The target is a DUF2268 domain-containing protein from Alphaproteobacteria.

Target sequence: MDWQVHWLEAEGDLAPWRERIAAEIEVARTAVAGVLPPFRLDILVERVTGAVIPEVGTTGRAYRPSLCGLTVDPLNPNFAASLDTGDIRRTIAHEVHHCRRFAGPGYGRTLGEAIVSEGLAGQFAGTLFKAPPEPWECALDDTALRTHLPSAAELRAPNHDHAGWFFGAGGRHPRWLGYTLGYRIVGDWLAANPEPDGDTWVNVPAEAVLAASPWSAAA

Starting nanobody, numbered sequentially along the chain: QVQLQESGGGLVQAGSSLRLACAATGSTVSGFYMGWYRQAPGKQRGMVAIIDPGGTTTYADSVKGRFTISRDNAKNTVYLQMNSLKPEDTATYYCHALDLYLALSGSDDYQYWGQGTQVTVSS

Computed backbone of the complex, before any changes:
Amino acid sequence: MDWQVHWLEAEGDLAPWRERIAAEIEVARTAVAGVLPPFRLDILVERVTGAVIPEVGTTGRAYRPSLCGLTVDPLNPNFAASLDTGDIRRTIAHEVHHCRRFAGPGYGRTLGEAIVSEGLAGQFAGTLFKAPPEPWECALDDTALRTHLPSAAELRAPNHDHAGWFFGAGGRHPRWLGYTLGYRIVGDWLAANPEPDGDTWVNVPAEAVLAASPWSAAA
Amino acid sequence: QVQLQESGGGLVQAGSSLRLACAATGSTVSGFYMGWYRQAPGKQRGMVAIIDPGGTTTYADSVKGRFTISRDNAKNTVYLQMNSLKPEDTATYYCHALDLYLALSGSDDYQYWGQGTQVTVSS
Repeated sequence: MDWQVHWLEAEGDLAPWRERIAAEIEVARTAVAGVLPPFRLDILVERVTGAVIPEVGTTGRAYRPSLCGLTVDPLNPNFAASLDTGDIRRTIAHEVHHCRRFAGPGYGRTLGEAIVSEGLAGQFAGTLFKAPPEPWECALDDTALRTHLPSAAELRAPNHDHAGWFFGAGGRHPRWLGYTLGYRIVGDWLAANPEPDGDTWVNVPAEAVLAASPWSAAA
Repeated sequence: QVQLQESGGGLVQAGSSLRLACAATGSTVSGFYMGWYRQAPGKQRGMVAIIDPGGTTTYADSVKGRFTISRDNAKNTVYLQMNSLKPEDTATYYCHALDLYLALSGSDDYQYWGQGTQVTVSS
């Protein structure tokens, strides 16, 4: 499993953290290699002040089947704790899941498909590292989730308002709703389908995952 | 394009209060993470306070209990109330806007900075 890290330091020096970040990526590579068949991956790492999830001081992106990125802000007050608690290994595992799903069924075009893709990536990372949910994966309690559940028609909507459903843009939905809901829905699917193999983790159809959870039926 | 303009900085005595304002133009920022960062001479720019689109706030440890960030989406404006000011709060304060969705989708136009306003706290 050949992963290559590319350090984009023209606008921000990463030297003080490079060794630790590389070690976290290697932990993720080793964990993923235990579940998924071999694949090549390019990983872009850069330092950009403010361009991170403020609660953790990092952010990840999956660009295509063989390319993902990690942005860090080492002066964010949460970054040091995030590095010490394995945020980078989990972020990389999350984005790698997206990369592999891009090569298979795709991220998805409907709200339901996007919710499943984020839930699979989050549960995959959490399962690999036996980690509790990320802040965005448990941002809403059951009452808030029930209040804001998408309808069946909304789940099927193509070109959904992703910024609204996942980040709370426009004020119509609570922030992190899509992430918390996806985590719950995929959690129900895992309860019914314990210990999926690597092909199942990556390639399970979104409709099968949705069907396994009462949270997806506008219940 | 979002443009951010800070105001309300100045020279004050230790223990005083100041209120910074950041007016946004060019686009509505109600869906953005809004924040205040500061940079003292010889230091790198660091987070002071962030408020998300839903009103949840995050503060640096050094300002908790003394500073309050708030937003007024009708005025497209973000505020920083700074109470019990200390000499170590002396810095240039910058307003910051982050469109996290655009950042995650690969856009180059996902964050914006103001030009900064100076806060100087004398002992």

All structures and changes in binding described here were predicted by computation, not measured.

The first variant put serine in place of the nanobody's Leu104 and leucine in place of Tyr110, both in CDR3. Predicted binding was essentially unchanged, so the parent sequence stayed. Leu104 had packed against the target's Arg61 and Phe167, and Tyr110 against its Ala51. The variant could not be placed reliably on the target, which left it unclear why shrinking both side chains cost so little.

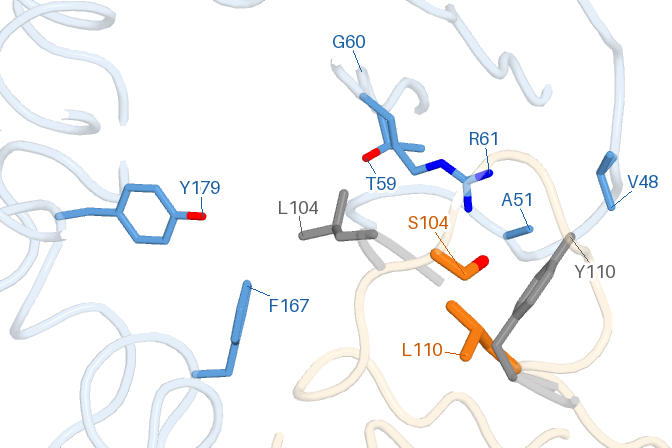
Serine at 104 and leucine at 110, overlaid on the parent's pose near target Ala51, Arg61 and Phe167, with old side chains gray, new ones orange and target residues blue. The close-ups each come from a single predicted structure, whose polar contacts are dashed; the text follows the consensus of the predictions, so the two can differ.

With aspartate in place of Leu98 and tyrosine in place of Leu102, the modelled interaction got weaker. In the parent's CDR3, Leu98 grazed the target's Gly50, Ala51 and Val52, while Leu102 made no lasting contact. A charge beside that nonpolar stretch may have been unwelcome, but there was no dependable pose to confirm it.

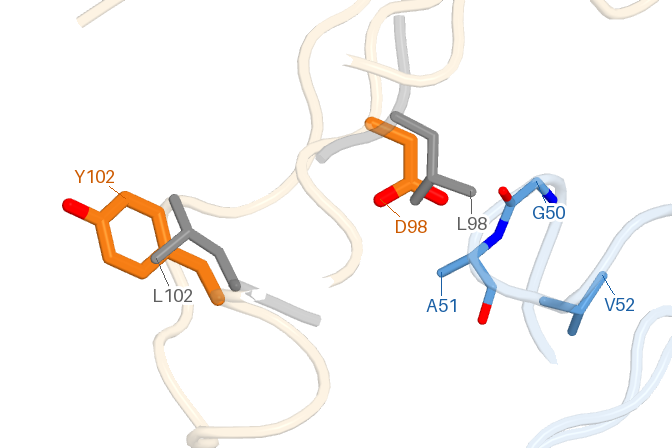
Aspartate at 98 and tyrosine at 102, with target Gly50, Ala51 and Val52.

Next came arginine in place of both Tyr33 and Ile50, isoleucine in place of Leu104 and histidine in place of Tyr110. Predicted binding was reduced. Tyr33 in CDR1 and Ile50 in CDR2 had both rested on the target's Pro54, and the tyrosine also hydrogen-bonded to its Arg175. Two positive charges near that arginine could be unfavorable, though four mutations and an uncertain pose left the cause open.

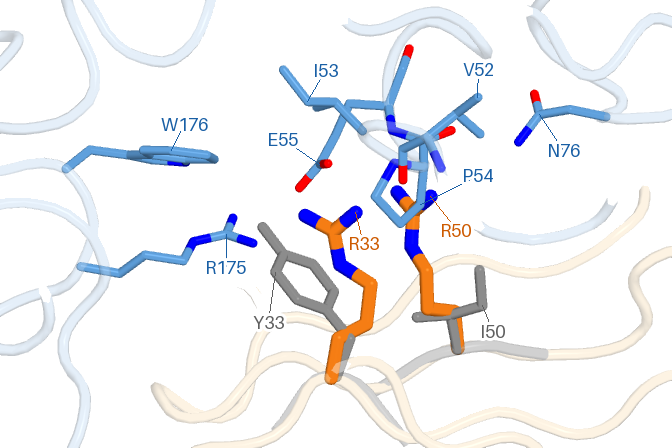
The arginines at 33 and 50, overlaid on the parent's pose near target Pro54, Glu55 and Arg175.

Phenylalanine in place of Leu104, together with aspartate in place of Ser105, came out behind in the prediction. Leu104 had lain against the target's Arg61 and Phe167, and Ser105 only brushed Arg61. Aspartate might have paired with that arginine, but no trustworthy pose emerged, and the two mutations could not be judged separately.

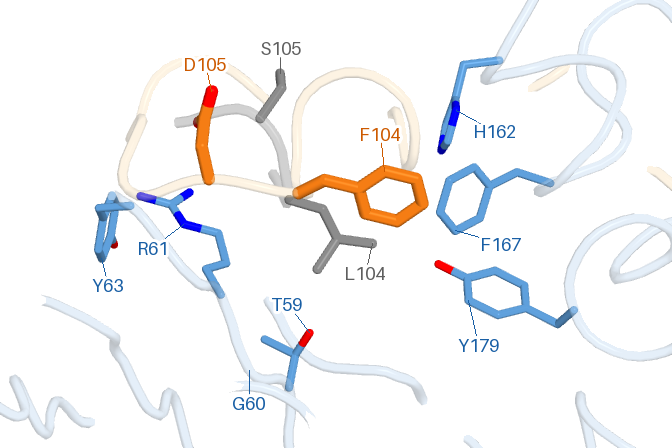
Phenylalanine at 104 and aspartate at 105, overlaid on the parent's pose near target Arg61 and Phe167.

Another variant carried asparagine in place of Tyr33 and phenylalanine in place of Tyr110. Predicted binding was weaker, and the pose was again uncertain. Phenylalanine kept the kind of ring that had met the target's Ala51, whereas asparagine removed the one lying on its Pro54 and Arg175. That made position 33 the likelier cause.

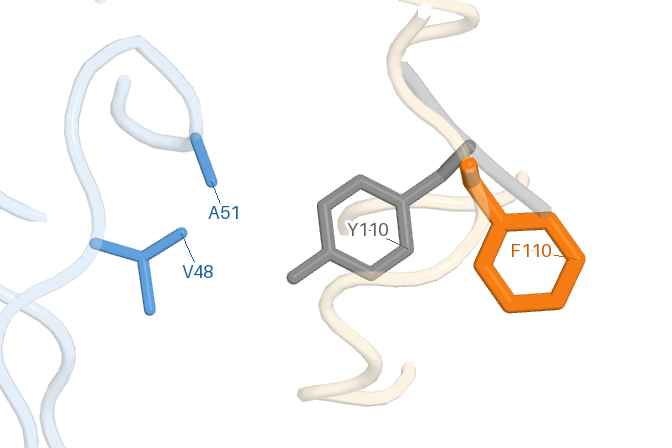
Phenylalanine at 110, overlaid on the parent's pose beside target Val48 and Ala51.

Isoleucine in place of Thr58 and histidine in place of Gln111 improved predicted binding, and this variant became the parent sequence. In CDR2, Thr58 had only skimmed the target's Asn78, but isoleucine packed against its Pro54 and Glu55. Histidine, like the glutamine before it, lightly touched target residues Val48 to Ala51. The nanobody's Gly106 also gained a backbone hydrogen bond to target Arg61. The added nonpolar packing at 58 seemed the most plausible contributor.

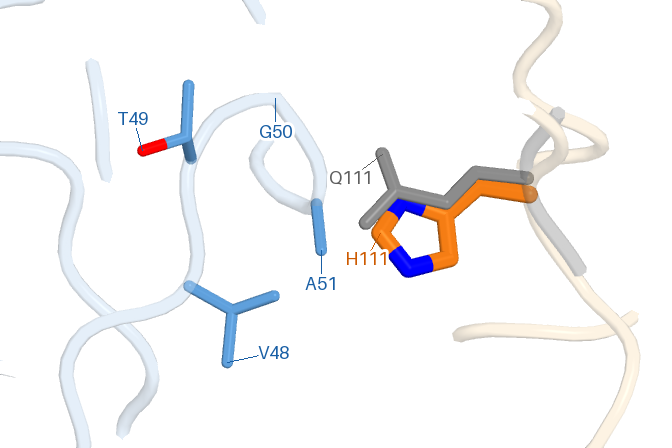
Histidine in place of Gln111, beside target Val48, Thr49, Gly50 and Ala51.

With leucine in place of Ala103 and asparagine in place of Tyr110, the modelled interaction got much stronger, and both were carried forward. Ala103 had offered a backbone hydrogen bond to the target's Arg61. Leucine instead packed against its Ala51, Val52 and Thr59, and the neighboring Leu104 reached target Ile53. Filling this largely nonpolar patch probably outweighed the losses: Asn110 hardly touched Ala51, and the nanobody's Asp52 gave up its salt bridge to target Arg175.

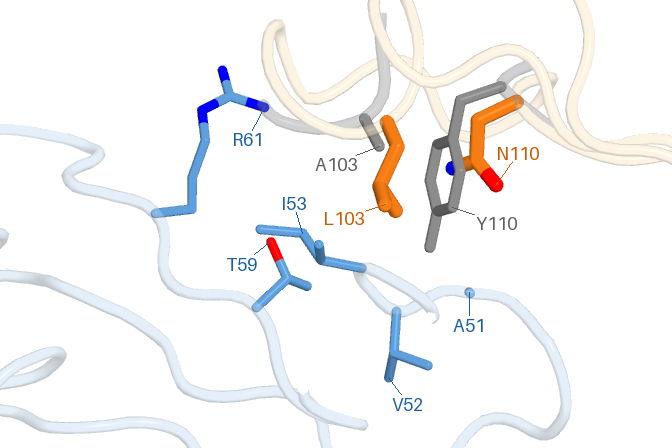
Leucine at 103 and asparagine at 110, with target Ala51, Val52, Ile53, Thr59 and Arg61.

Isoleucine in place of Tyr33, paired with histidine in place of Leu103, left predicted binding far weaker. In this parent, Tyr33 hydrogen-bonded to the target's Glu55 and Arg175, which an isoleucine side chain cannot do. Histidine brought a polar ring to the patch that leucine had filled. Either could have hurt, and the variant had no reliable pose.

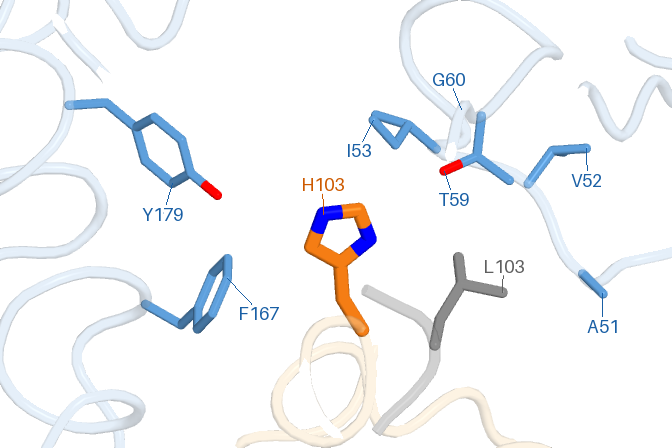
Histidine at 103, overlaid on the parent's pose among target Ala51, Val52, Ile53 and Thr59.

Tyrosine in place of Leu103 and arginine in place of Asn110 came out far behind in the prediction. The nanobody shifted, and Tyr103 only grazed the target's Thr59, without leucine's packing on Ala51 and Val52. Arg110 found no stable partner, and Leu104 lost target Ile53. The Asp52 salt bridge returned, but that was evidently not enough. The tyrosine ring may have fitted poorly.

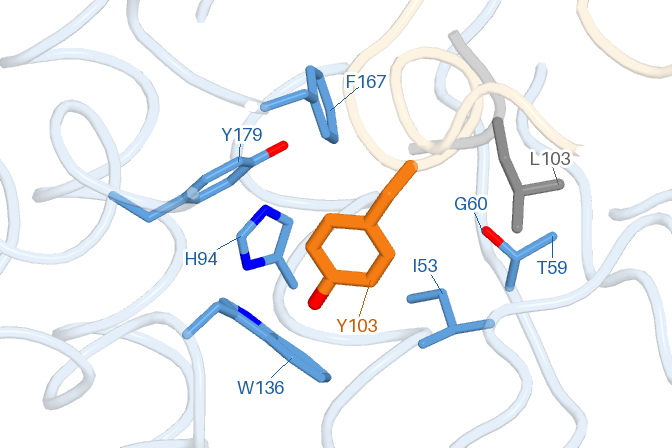
Tyrosine at 103 near target Ile53, Thr59 and Gly60, with the parent overlaid on the new pose.

When phenylalanine was put in place of both Leu103 and Leu104, predicted binding was greatly reduced. Phe103 held on to the target's Thr59 but not Ala51 or Val52, while Phe104 kept its Phe167 and lost Ile53. Both rings were nonpolar, which suggested a problem of shape.

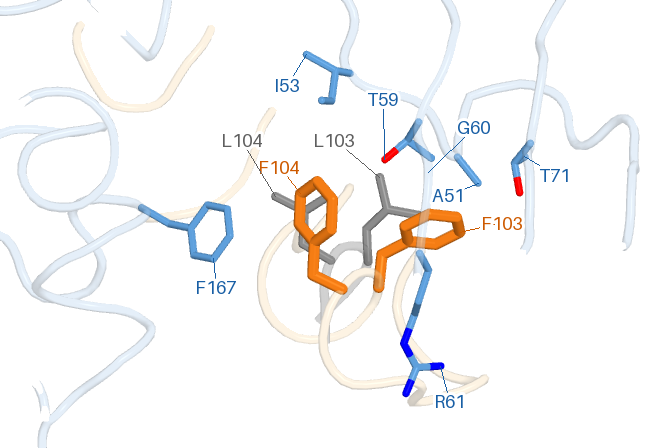
Phenylalanines at 103 and 104, with target Ala51, Ile53, Thr59 and Phe167.

Serine in place of Gly31, with phenylalanine in place of Leu104, made the modelled interaction stronger, giving a new parent sequence. With Leu103 beside it, Phe104 kept the target's Ile53 and Phe167 and added Tyr179, an aromatic setting that suits a ring. In CDR1, Gly31 had brushed target Arg175, and serine brushed Ala169 instead. Asp52 also regained its salt bridge. Neither mutation was tested alone, but the result suggested that Phe103 had been the main liability in the preceding variant.

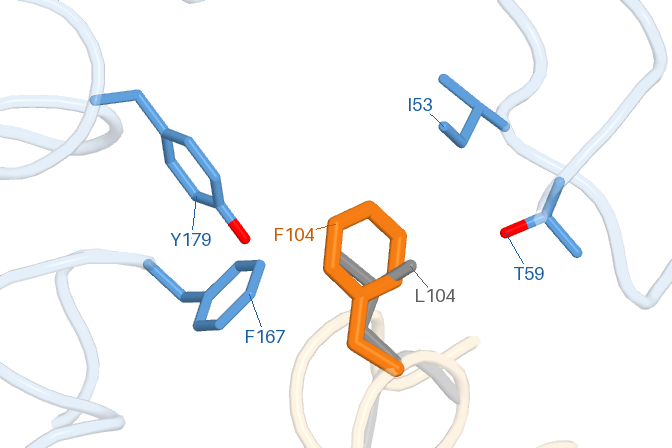
Phenylalanine in place of Leu104, with target Ile53, Thr59, Phe167 and Tyr179.

The next variant had glutamate in place of His96 and isoleucine in place of Leu103. Predicted binding was much weaker, with no credible pose. His96, at the base of CDR3, had packed on the target's Gly50, where a negative charge might be hard to accommodate. Isoleucine branches closer to the backbone than leucine and may not have reached the same patch.

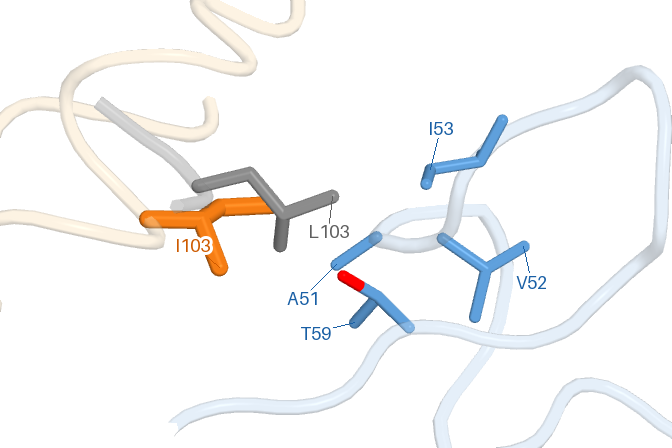
Isoleucine in place of Leu103, with target Ala51, Val52, Ile53 and Thr59.

Histidine in place of Ser31, threonine in place of Tyr59, phenylalanine in place of Tyr101 and arginine in place of Leu103 together reduced predicted binding sharply. The pose moved, and Arg103 merely skimmed the target's Thr59 and Arg61. Phe101 kept target Ala163 and Phe167 but lost His162, and the nanobody's Thr59 lost a faint contact with target Pro77. His31 did pack on target Ala169, but the loss of leucine's nonpolar packing probably mattered more.

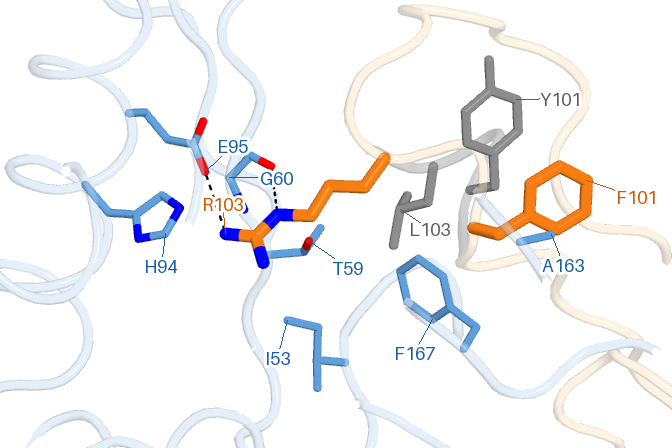
Arginine at 103 and phenylalanine at 101 near target Thr59, Ala163 and Phe167, with the parent overlaid on the new pose.

Serine in place of Thr56 and tyrosine in place of Asn110 left predicted binding about the same, and neither was kept. Position 56 in CDR2 had no persistent target contact before or after. Tyr110 restored packing on the target's Ala51, but His111 lost its own packing there and Phe104 lost target Tyr179, so the changes may have cancelled out.

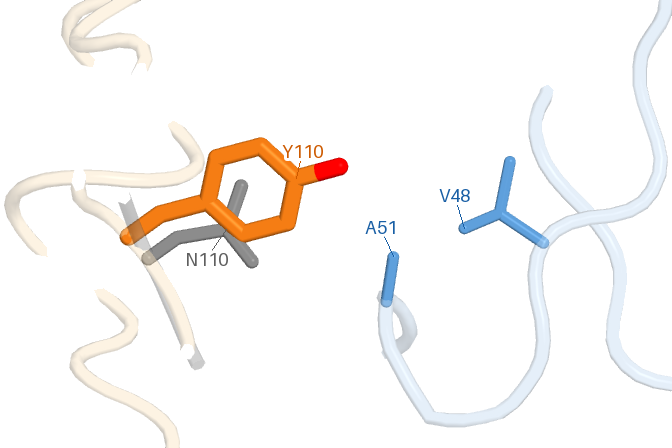
Tyrosine in place of Asn110, beside target Val48 and Ala51.

A variant with aspartate in place of both Thr28 and Ser107, tyrosine in place of Asn110 and glutamine in place of His111 came out ahead in the prediction, and all four were kept. Tyr110 packed on the target's Ala51, while Gln111 touched it only lightly. Phe104 lost target Tyr179 but gained a backbone hydrogen bond to Arg61. Positions 28 and 107 made no lasting target contact with either residue, and Tyr110 had brought no gain in the preceding variant, so the contacts did not fully explain the improvement.

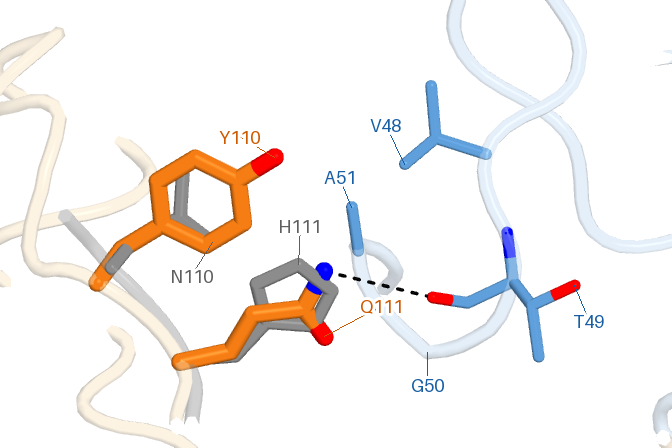
Tyrosine at 110 and glutamine at 111, beside target Val48, Thr49, Gly50 and Ala51.

That variant was the best overall, with a confidently modelled interface and much stronger predicted binding than the start. It retained Asp28, Ser31, Ile58, Leu103, Phe104 and Asp107, while positions 110 and 111 had returned to their original residues.

Final sequence: QVQLQESGGGLVQAGSSLRLACAATGSDVSSFYMGWYRQAPGKQRGMVAIIDPGGTTIYADSVKGRFTISRDNAKNTVYLQMNSLKPEDTATYYCHALDLYLLFSGDDDYQYWGQGTQVTVSS

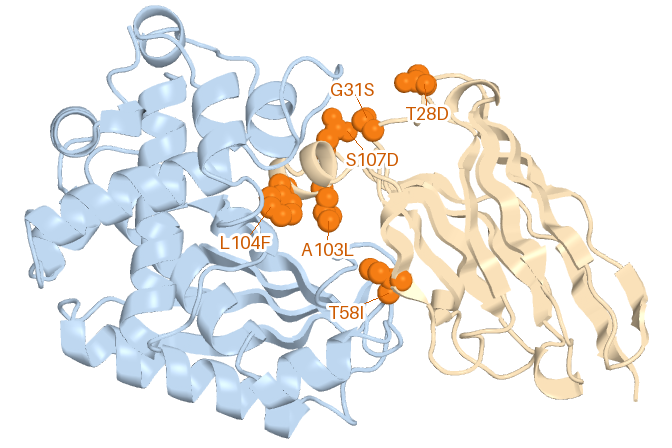
The final complex, with the target pale blue, the nanobody pale orange and side chains that differ from the start as orange spheres.

For this target, the predictions favor a CDR3 rich in nonpolar side chains. Leucine at 103 covers the target's Ala51, Val52 and Thr59. Phenylalanine or leucine at 104, along with Leu100, meets its Ile53 and Phe167, and Tyr101 lies on its His162, Ala163 and Phe167. Around target Pro54, they favor nonpolar Ile50 and Ile58, plus Tyr33, whose ring packs while its hydroxyl can hydrogen-bond to target Glu55 and Arg175. The nanobody's Asp52 salt bridge appears dispensable, and position 110 tolerates tyrosine or asparagine.

The predictions argue against replacing Tyr33, putting acidic residues at 96 or 98, or exchanging Leu103 for a ring, arginine or isoleucine. Each of those mutations came with others, so the best-supported lesson is the one that recurred: every variant that gave up Leu103 had far weaker predicted binding.